Target, an FCD domain-containing protein: MLETEAVRMIILSGVIPPDALSAVEKLRQTPADAPRSEVVVADGDFHRAIIRASGSPRLQRSYAMLESEIELLLVLQQPCYEDPQDIVADHEHLIECLRSRDFETARAAFVEHWEDLSTKLLRANFESRR

Starting nanobody (VHH): DVQLVESGGGLVQPGGSLRLSCAASGDTFSRYFYGWYRQAPGKQRELVATIFTNGRTNYADSVKGRFTISRDNAKNTVYLQMNSLRPEDTAVYYCNANSVRDTNIGQDYWGQGTLVTVSS

Folding the sequences together gives this model.
């Protein structure tokens, strides 16, 4: 939801935020045995870069107020990935959707990204209770 | 750099079908995601379909249900199957490639185009 306006601005400008590209590269270079905190930081850097592209100080402040909850979710999703490279692929797909310059495609991909996170957390919670 | 060559355009009757091909060379095929665009005389180039590296696809509303984009990694080729063609589909169709890992933001690669004419 918060990312929708940033996605619109990125599509209108035709410029992928360099910091988002750098965050995906950090994810790509992270060793499979690295601490989860390194992956979470890079994942968080990606989403912050997307929000910054909105150019809206209010949107950025709203995101910052939610950032602790977001980081917790990113930490909790790590065990849900069977292959660590799947988190890289997920974020590469978001970049591809932005490069397509079709707002609805990009908006839907970002919404699905967060919905998939929620689904993974629900499944992991049920499985861990067993 | 990737080089793209479209083929398969031609004259077809309304309601007919065509399959366009886009042969990619000069770089690793799987490093790119691909799209088909079209440009009718006097109009801006518009996105028709996209196929992403993970196999997901997207279509313009005007072609949903009629056109199918696909890729064959063994042949380094992207296809656009166009069914139920209408006169308003008449355009030059362009293949487009964009790198998933290229640091050059906005660097697209384009073919020369193939003409599709839908006329009775």

The site was mostly helical and centred on target residues E92, H93, E96, C97, R99 and S100, flanked by R28, D102, T105 and E112. In the starting binder, F33 of CDR1 and F52 of CDR2 lay against its centre, with polar CDR2 side chains and CDR3 around them. Residues were numbered sequentially along each chain, not by an antibody scheme. All structures and changes in binding were computed, and none was measured.

With F33P+T53G, the binder was predicted to grip the target far less well than the starting design. Binder F33 had rested against target E96 and R99, while binder T53 had hydrogen-bonded to E96. The candidate had no reliable pose. Lost packing and altered loop geometry were both plausible causes, since proline restricts a backbone and glycine loosens it.

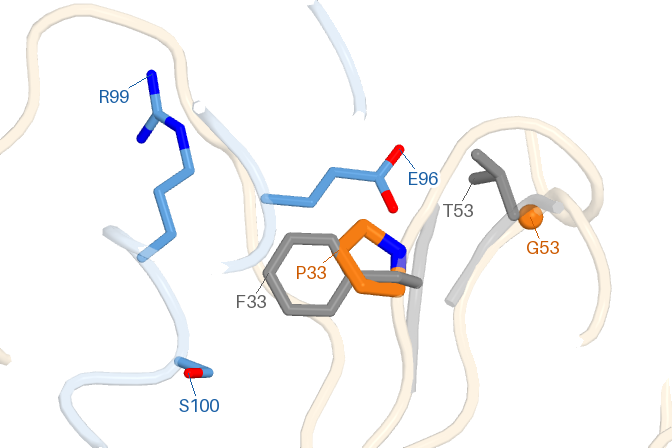
F33P+T53G is overlaid on the starting pose, with old side chains in gray, new ones in orange and target E96, R99 and S100 in blue. Only one of the repeated predictions is pictured each time, with dashes for its possible hydrogen bonds; the text counts only contacts that most of the models share.

For T53R+N104E, predicted binding improved. Binder R53 kept the backbone hydrogen bond to target E96 and formed salt bridges with E92 and E96, a natural pairing of a long cationic side chain with an acidic helix face. Binder E104 gained a backbone hydrogen bond to target R99, which the asparagine had only grazed. Either mutation could have helped, and both were carried forward as the current lead.

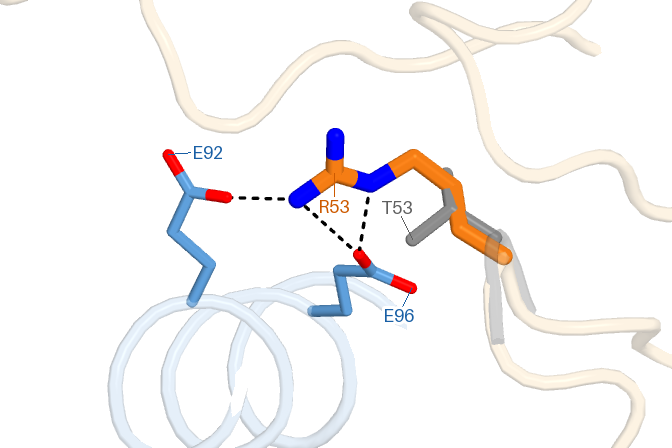
T53R is shown with target E92 and E96.

R56N+N98I+R101G greatly lowered the computed affinity relative to the current lead. Binder R56 had lain against target H93 and paired with E112, and binder N98 had contacted target R99. Removing binder R101 from beside the like-charged target R28 might have helped, but any benefit was apparently outweighed, and no dependable pose emerged.

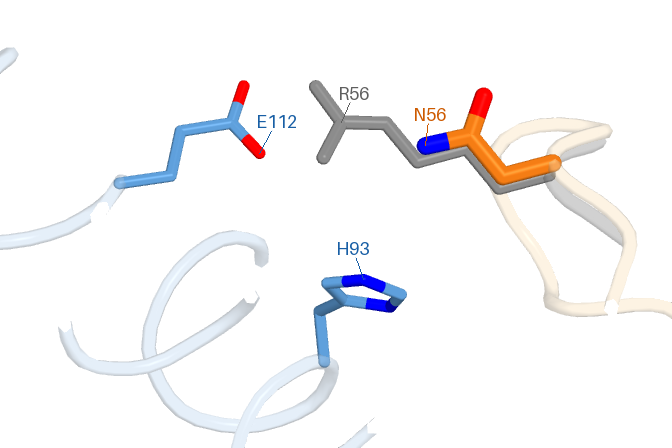
R56N is overlaid on the lead's pose beside target H93 and E112.

N58A+D102G produced much weaker predicted binding and no trustworthy pose. Binder N58 had hydrogen-bonded to target D102 and T105, and the binder's own D102 had made a backbone hydrogen bond to target R99. Alanine offers no polar group and glycine may have made CDR3 too mobile, but these effects were not separated.

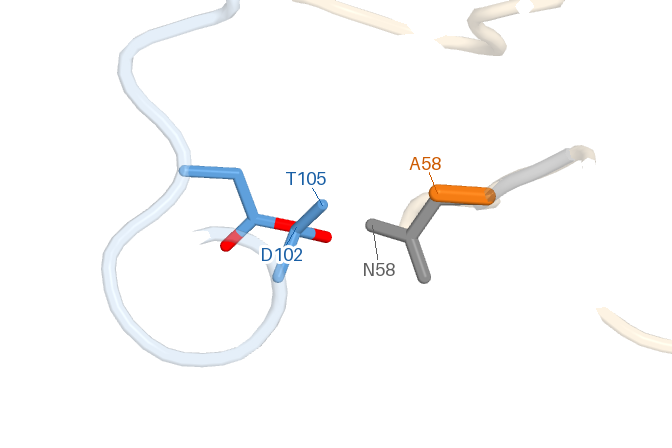
N58A is overlaid on the lead's pose beside target D102 and T105.

With F33E+D108E, the modelled grip was far worse, and the binder could not be placed reliably. Binder F33 had covered target E96, R99 and S100, so glutamate probably sacrificed packing while bringing negative charge near E96. D108E kept the charge that had paired with target R101, although on a longer side chain.

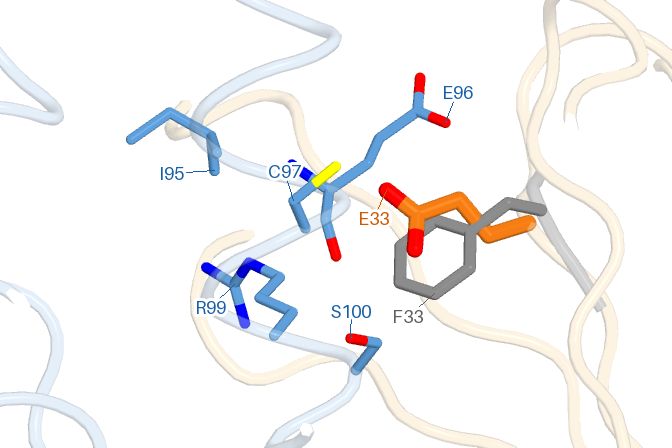
F33E is overlaid on the lead's pose among target E96, R99 and S100.

In the case of F33I+F52I+I105Y, predicted binding suffered severely. Binder F52 had spanned target H93, E96, C97, S100 and T105, adjoining the patch under binder F33, while binder I105 had met target G14 and I16. Branched isoleucines may have been poor substitutes for flat rings, though no clear pose was available to confirm this.

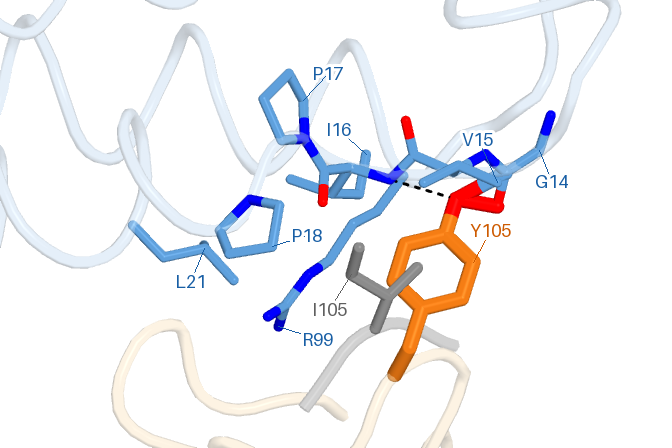
I105Y is shown with target G14, V15 and I16.

N54T+E104D sharply lowered the expected affinity and left the pose uncertain. Binder N54 had hydrogen-bonded to target H93, and binder E104 had made a backbone hydrogen bond to target R99. Both mutations were chemically mild, suggesting that side-chain reach or shape mattered at one or both positions.

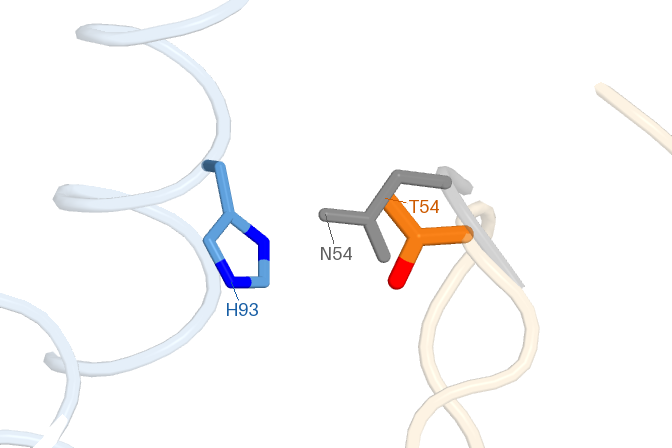
N54T is shown with target H93.

N98Y+G106D gave far weaker computed binding, without a settled pose. Binder N98 had lain against target R99, and binder G106 had only brushed target R101. The tyrosine may have been too bulky, or the loop may have needed the backbone freedom of glycine.

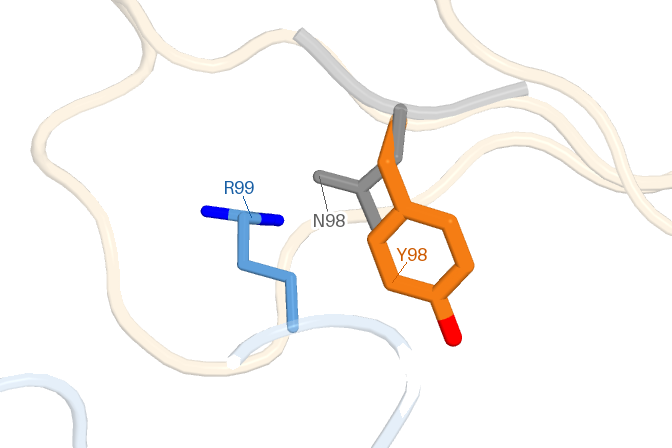
N98Y is shown with target R99.

With S99G+D108R, the binder was predicted to hold the target much more weakly, and no reliable pose was found. Binder S99 had made only glancing contact with target R99, whereas binder D108 had formed a salt bridge with target R101. Reversing that charge plausibly turned attraction into repulsion, and glycine may also have loosened CDR3.

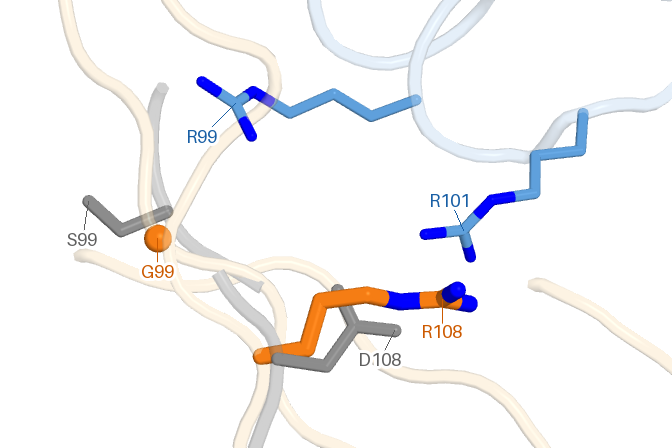
S99G+D108R is overlaid on the lead's pose beside target R99 and R101.

For T50S+F52I, modelled binding deteriorated greatly and the pose was unresolved. Binder T50 had made no persistent target contact, so loss of the F52 ring from the surface around target H93 and C97 seemed the likelier cause. A structural role for binder T50 could not be excluded.

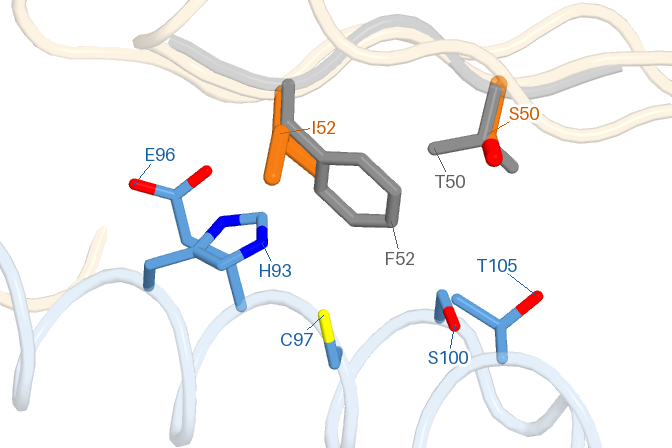
T50S+F52I is overlaid on the lead's pose among target H93, E96, C97, S100 and T105.

F33S+F52Y left the predicted affinity far below that of the current lead, with no convincing pose. Serine removed the binder ring that had covered target E96, R99 and S100. Tyrosine retained the other ring but added a hydroxyl, which the surface around target C97 may not have accommodated. Either change could have sufficed.

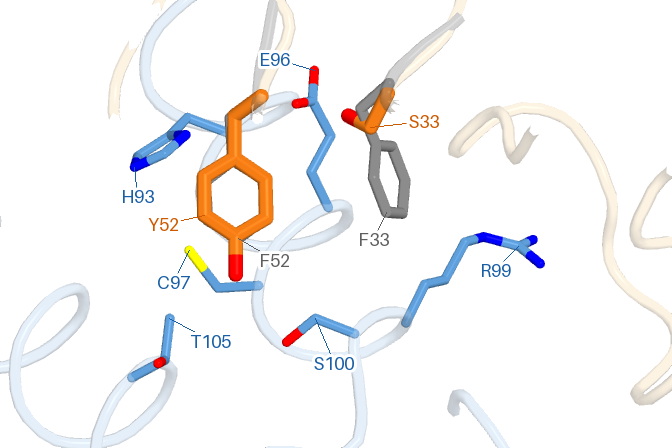
F33S+F52Y is overlaid on the lead's pose among target H93, E96, C97, R99 and S100.

F52I+S99T resulted in much weaker expected binding and an indeterminate pose. The broad contact of binder F52 was again disturbed, this time alongside a small change at binder S99, which had scarcely reached target R99. The recurrence pointed to F52I, although it was never tested alone.

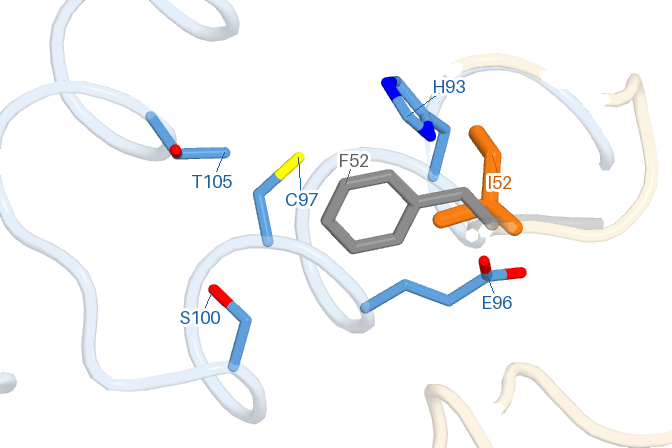
F52I is overlaid on the lead's pose among target H93, E96, C97, S100 and T105.

With F33L+R53V+R56Y, the computed grip was far poorer, and no pose was well supported. Binder R53 had paired with target E92 and E96, and binder R56 with target E112. Removing these positive charges along with the binder's F33 ring probably left a poor match for the acidic surface.

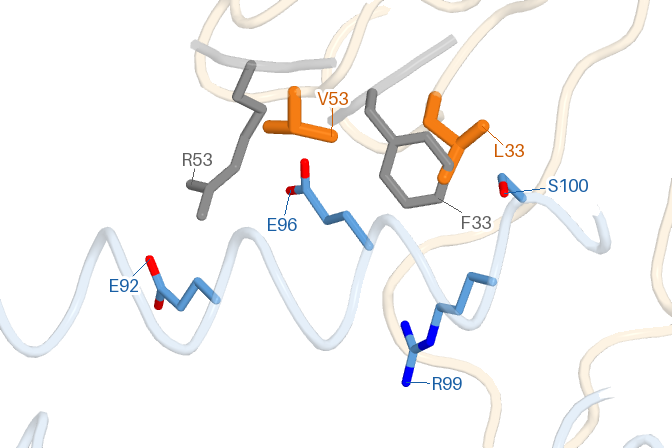
F33L and R53V are shown with target E92, E96, R99 and S100.

As for N58L+I105P, predicted binding suffered heavily, with no dependable placement. Leucine could not reproduce the hydrogen bonds from binder N58 to target D102 and T105, and it brought a nonpolar group to a polar patch. Proline may have distorted CDR3 where binder I105 had rested on target G14 and I16.

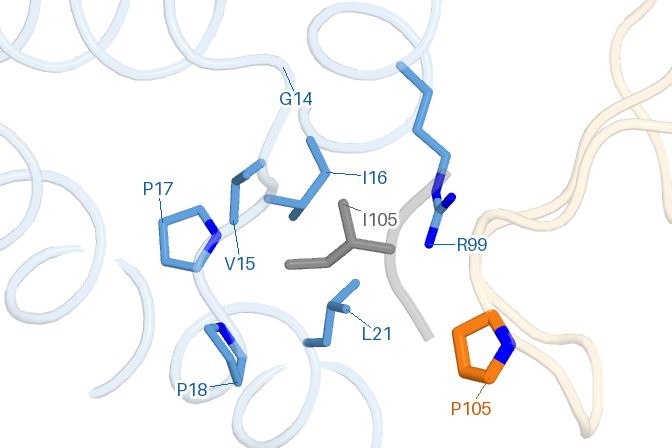
I105P is overlaid on the lead's pose near target G14, V15 and I16.

R101Y+T103D+I105K raised the predicted affinity relative to the current lead. Binder R101 had sat near the like-charged target R28, whereas Y101 packed against it, presumably relieving repulsion. Binder T103 had grazed target L21, while D103 made a backbone hydrogen bond to target R99. Binder K105 gave up the isoleucine's packing and only skimmed target G14 and V15, but neighbouring E104 settled against target V15 and P18 and formed a main-chain hydrogen bond with I16. The individual contributions were unresolved, and all three mutations entered the current lead.

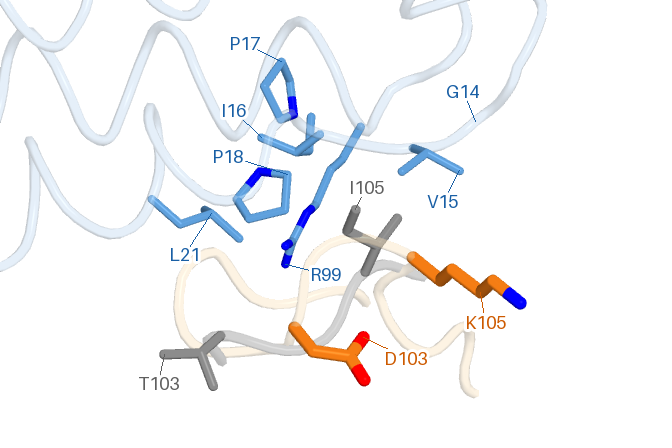
T103D and I105K are shown with target G14, V15, I16, L21 and R99.

N58S+D102Y produced tighter modelled binding. Binder S58 lost the asparagine's hydrogen bonds to target D102 and T105 but rested against T105, and binder framework residue L47 now contacted target D102. Those bonds were evidently dispensable in this context. Binder Y102 packed against and hydrogen-bonded to target R99, where the aspartate had made only a backbone hydrogen bond; an aromatic ring suits the flat, extended surface of arginine.

Nearby, binder V100 gained a backbone hydrogen bond to target R99, and binder Y101 a hydrogen bond to target E92. Binder D103 lost its bond to target R99, and binder E104 its contacts with target V15 and I16. The gain may have reflected this wider rearrangement, and both mutations were carried forward.

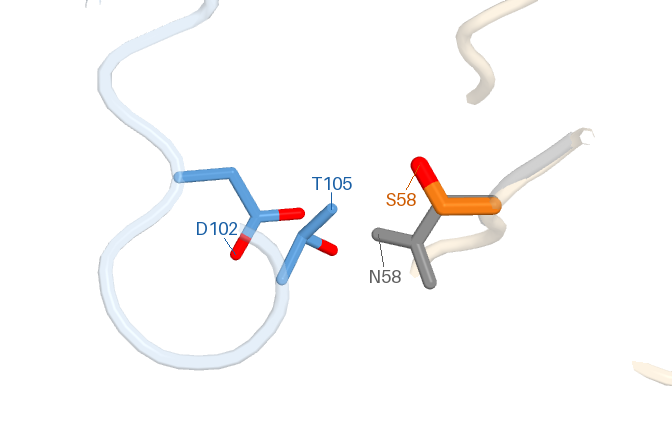
N58S is shown with target D102 and T105.

With Y101A+Y102D, the binder was predicted to grip less well than the current lead. Binder A101 made a backbone hydrogen bond to target R99 but lost the tyrosine's contacts with R28 and E92. Binder D102 left target R99 for a salt bridge with R28, close to the like-charged E25, and binder V100 lost its bond to target R99. The new contacts apparently did not repay these costs.

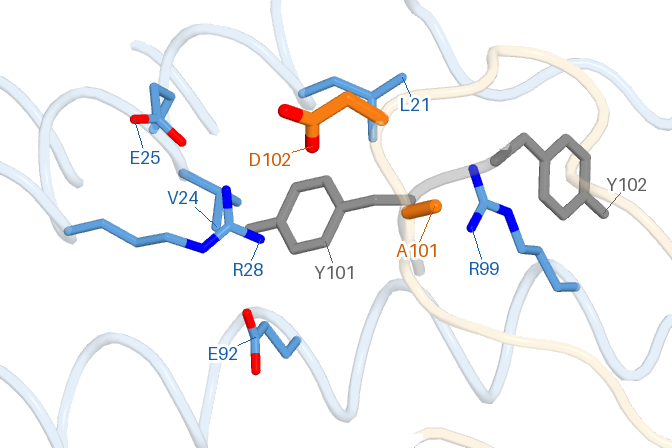
Y101A+Y102D is shown with target E25, R28, E92 and R99.

For F33T+S99T+Y101P, computed binding fell steeply and no credible pose remained. The mutations removed the binder's F33 ring from target E96, R99 and S100, and its Y101 ring from target R28 and E92. Threonine and proline may also have reshaped CDR3, where binder S99 had by then formed a backbone hydrogen bond to target R99.

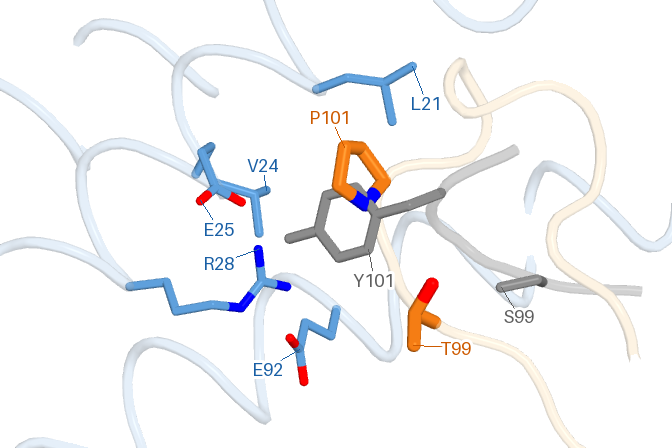
S99T and Y101P are overlaid on the lead's pose near target E25, R28 and E92.

The best design overall carried T53R+N58S+R101Y+D102Y+T103D+N104E+I105K. It was predicted to bind far better than the starting nanobody, and its interface was modelled with confidence.

Final sequence: DVQLVESGGGLVQPGGSLRLSCAASGDTFSRYFYGWYRQAPGKQRELVATIFRNGRTSYADSVKGRFTISRDNAKNTVYLQMNSLRPEDTAVYYCNANSVYYDEKGQDYWGQGTLVTVSS

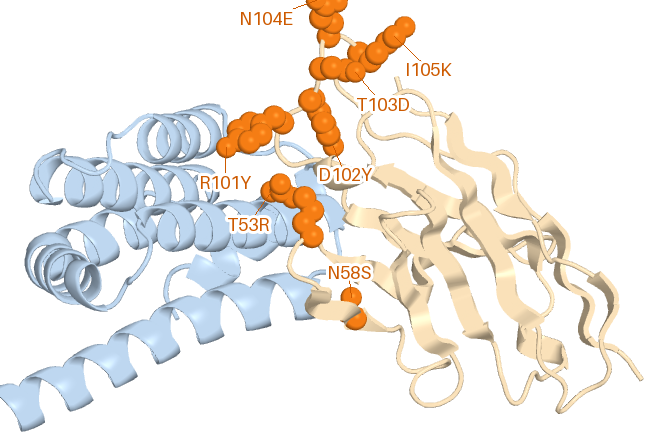
The whole final complex is shown with the target in pale blue, the binder in pale orange and side chains that differ from the start as orange spheres.

Taken together, the predictions favored an aromatic centre bordered by complementary charges, although mutations were always tested in groups and single-position preferences remained inferences. Phenylalanines at binder positions 33 and 52 covered the helix around target E96 and S100. Arginines at binder 53 and 56 met the acidic target residues E92, E96 and E112, while binder N54 hydrogen-bonded to target H93. A small polar residue suited binder 58. In CDR3, the predictions favored tyrosine at 101 against target R28 and E92, and tyrosine at 102 against target R99, which was also held by packing from binder N98 and backbone hydrogen bonds from binder S99 and V100.

The predictions disfavored candidates that replaced either central phenylalanine, removed the CDR2 arginines, put a nonpolar residue at binder 58 or reversed the charge at binder 108. They also argued against positive charge beside target R28 and against new glycines or prolines in the binding loops.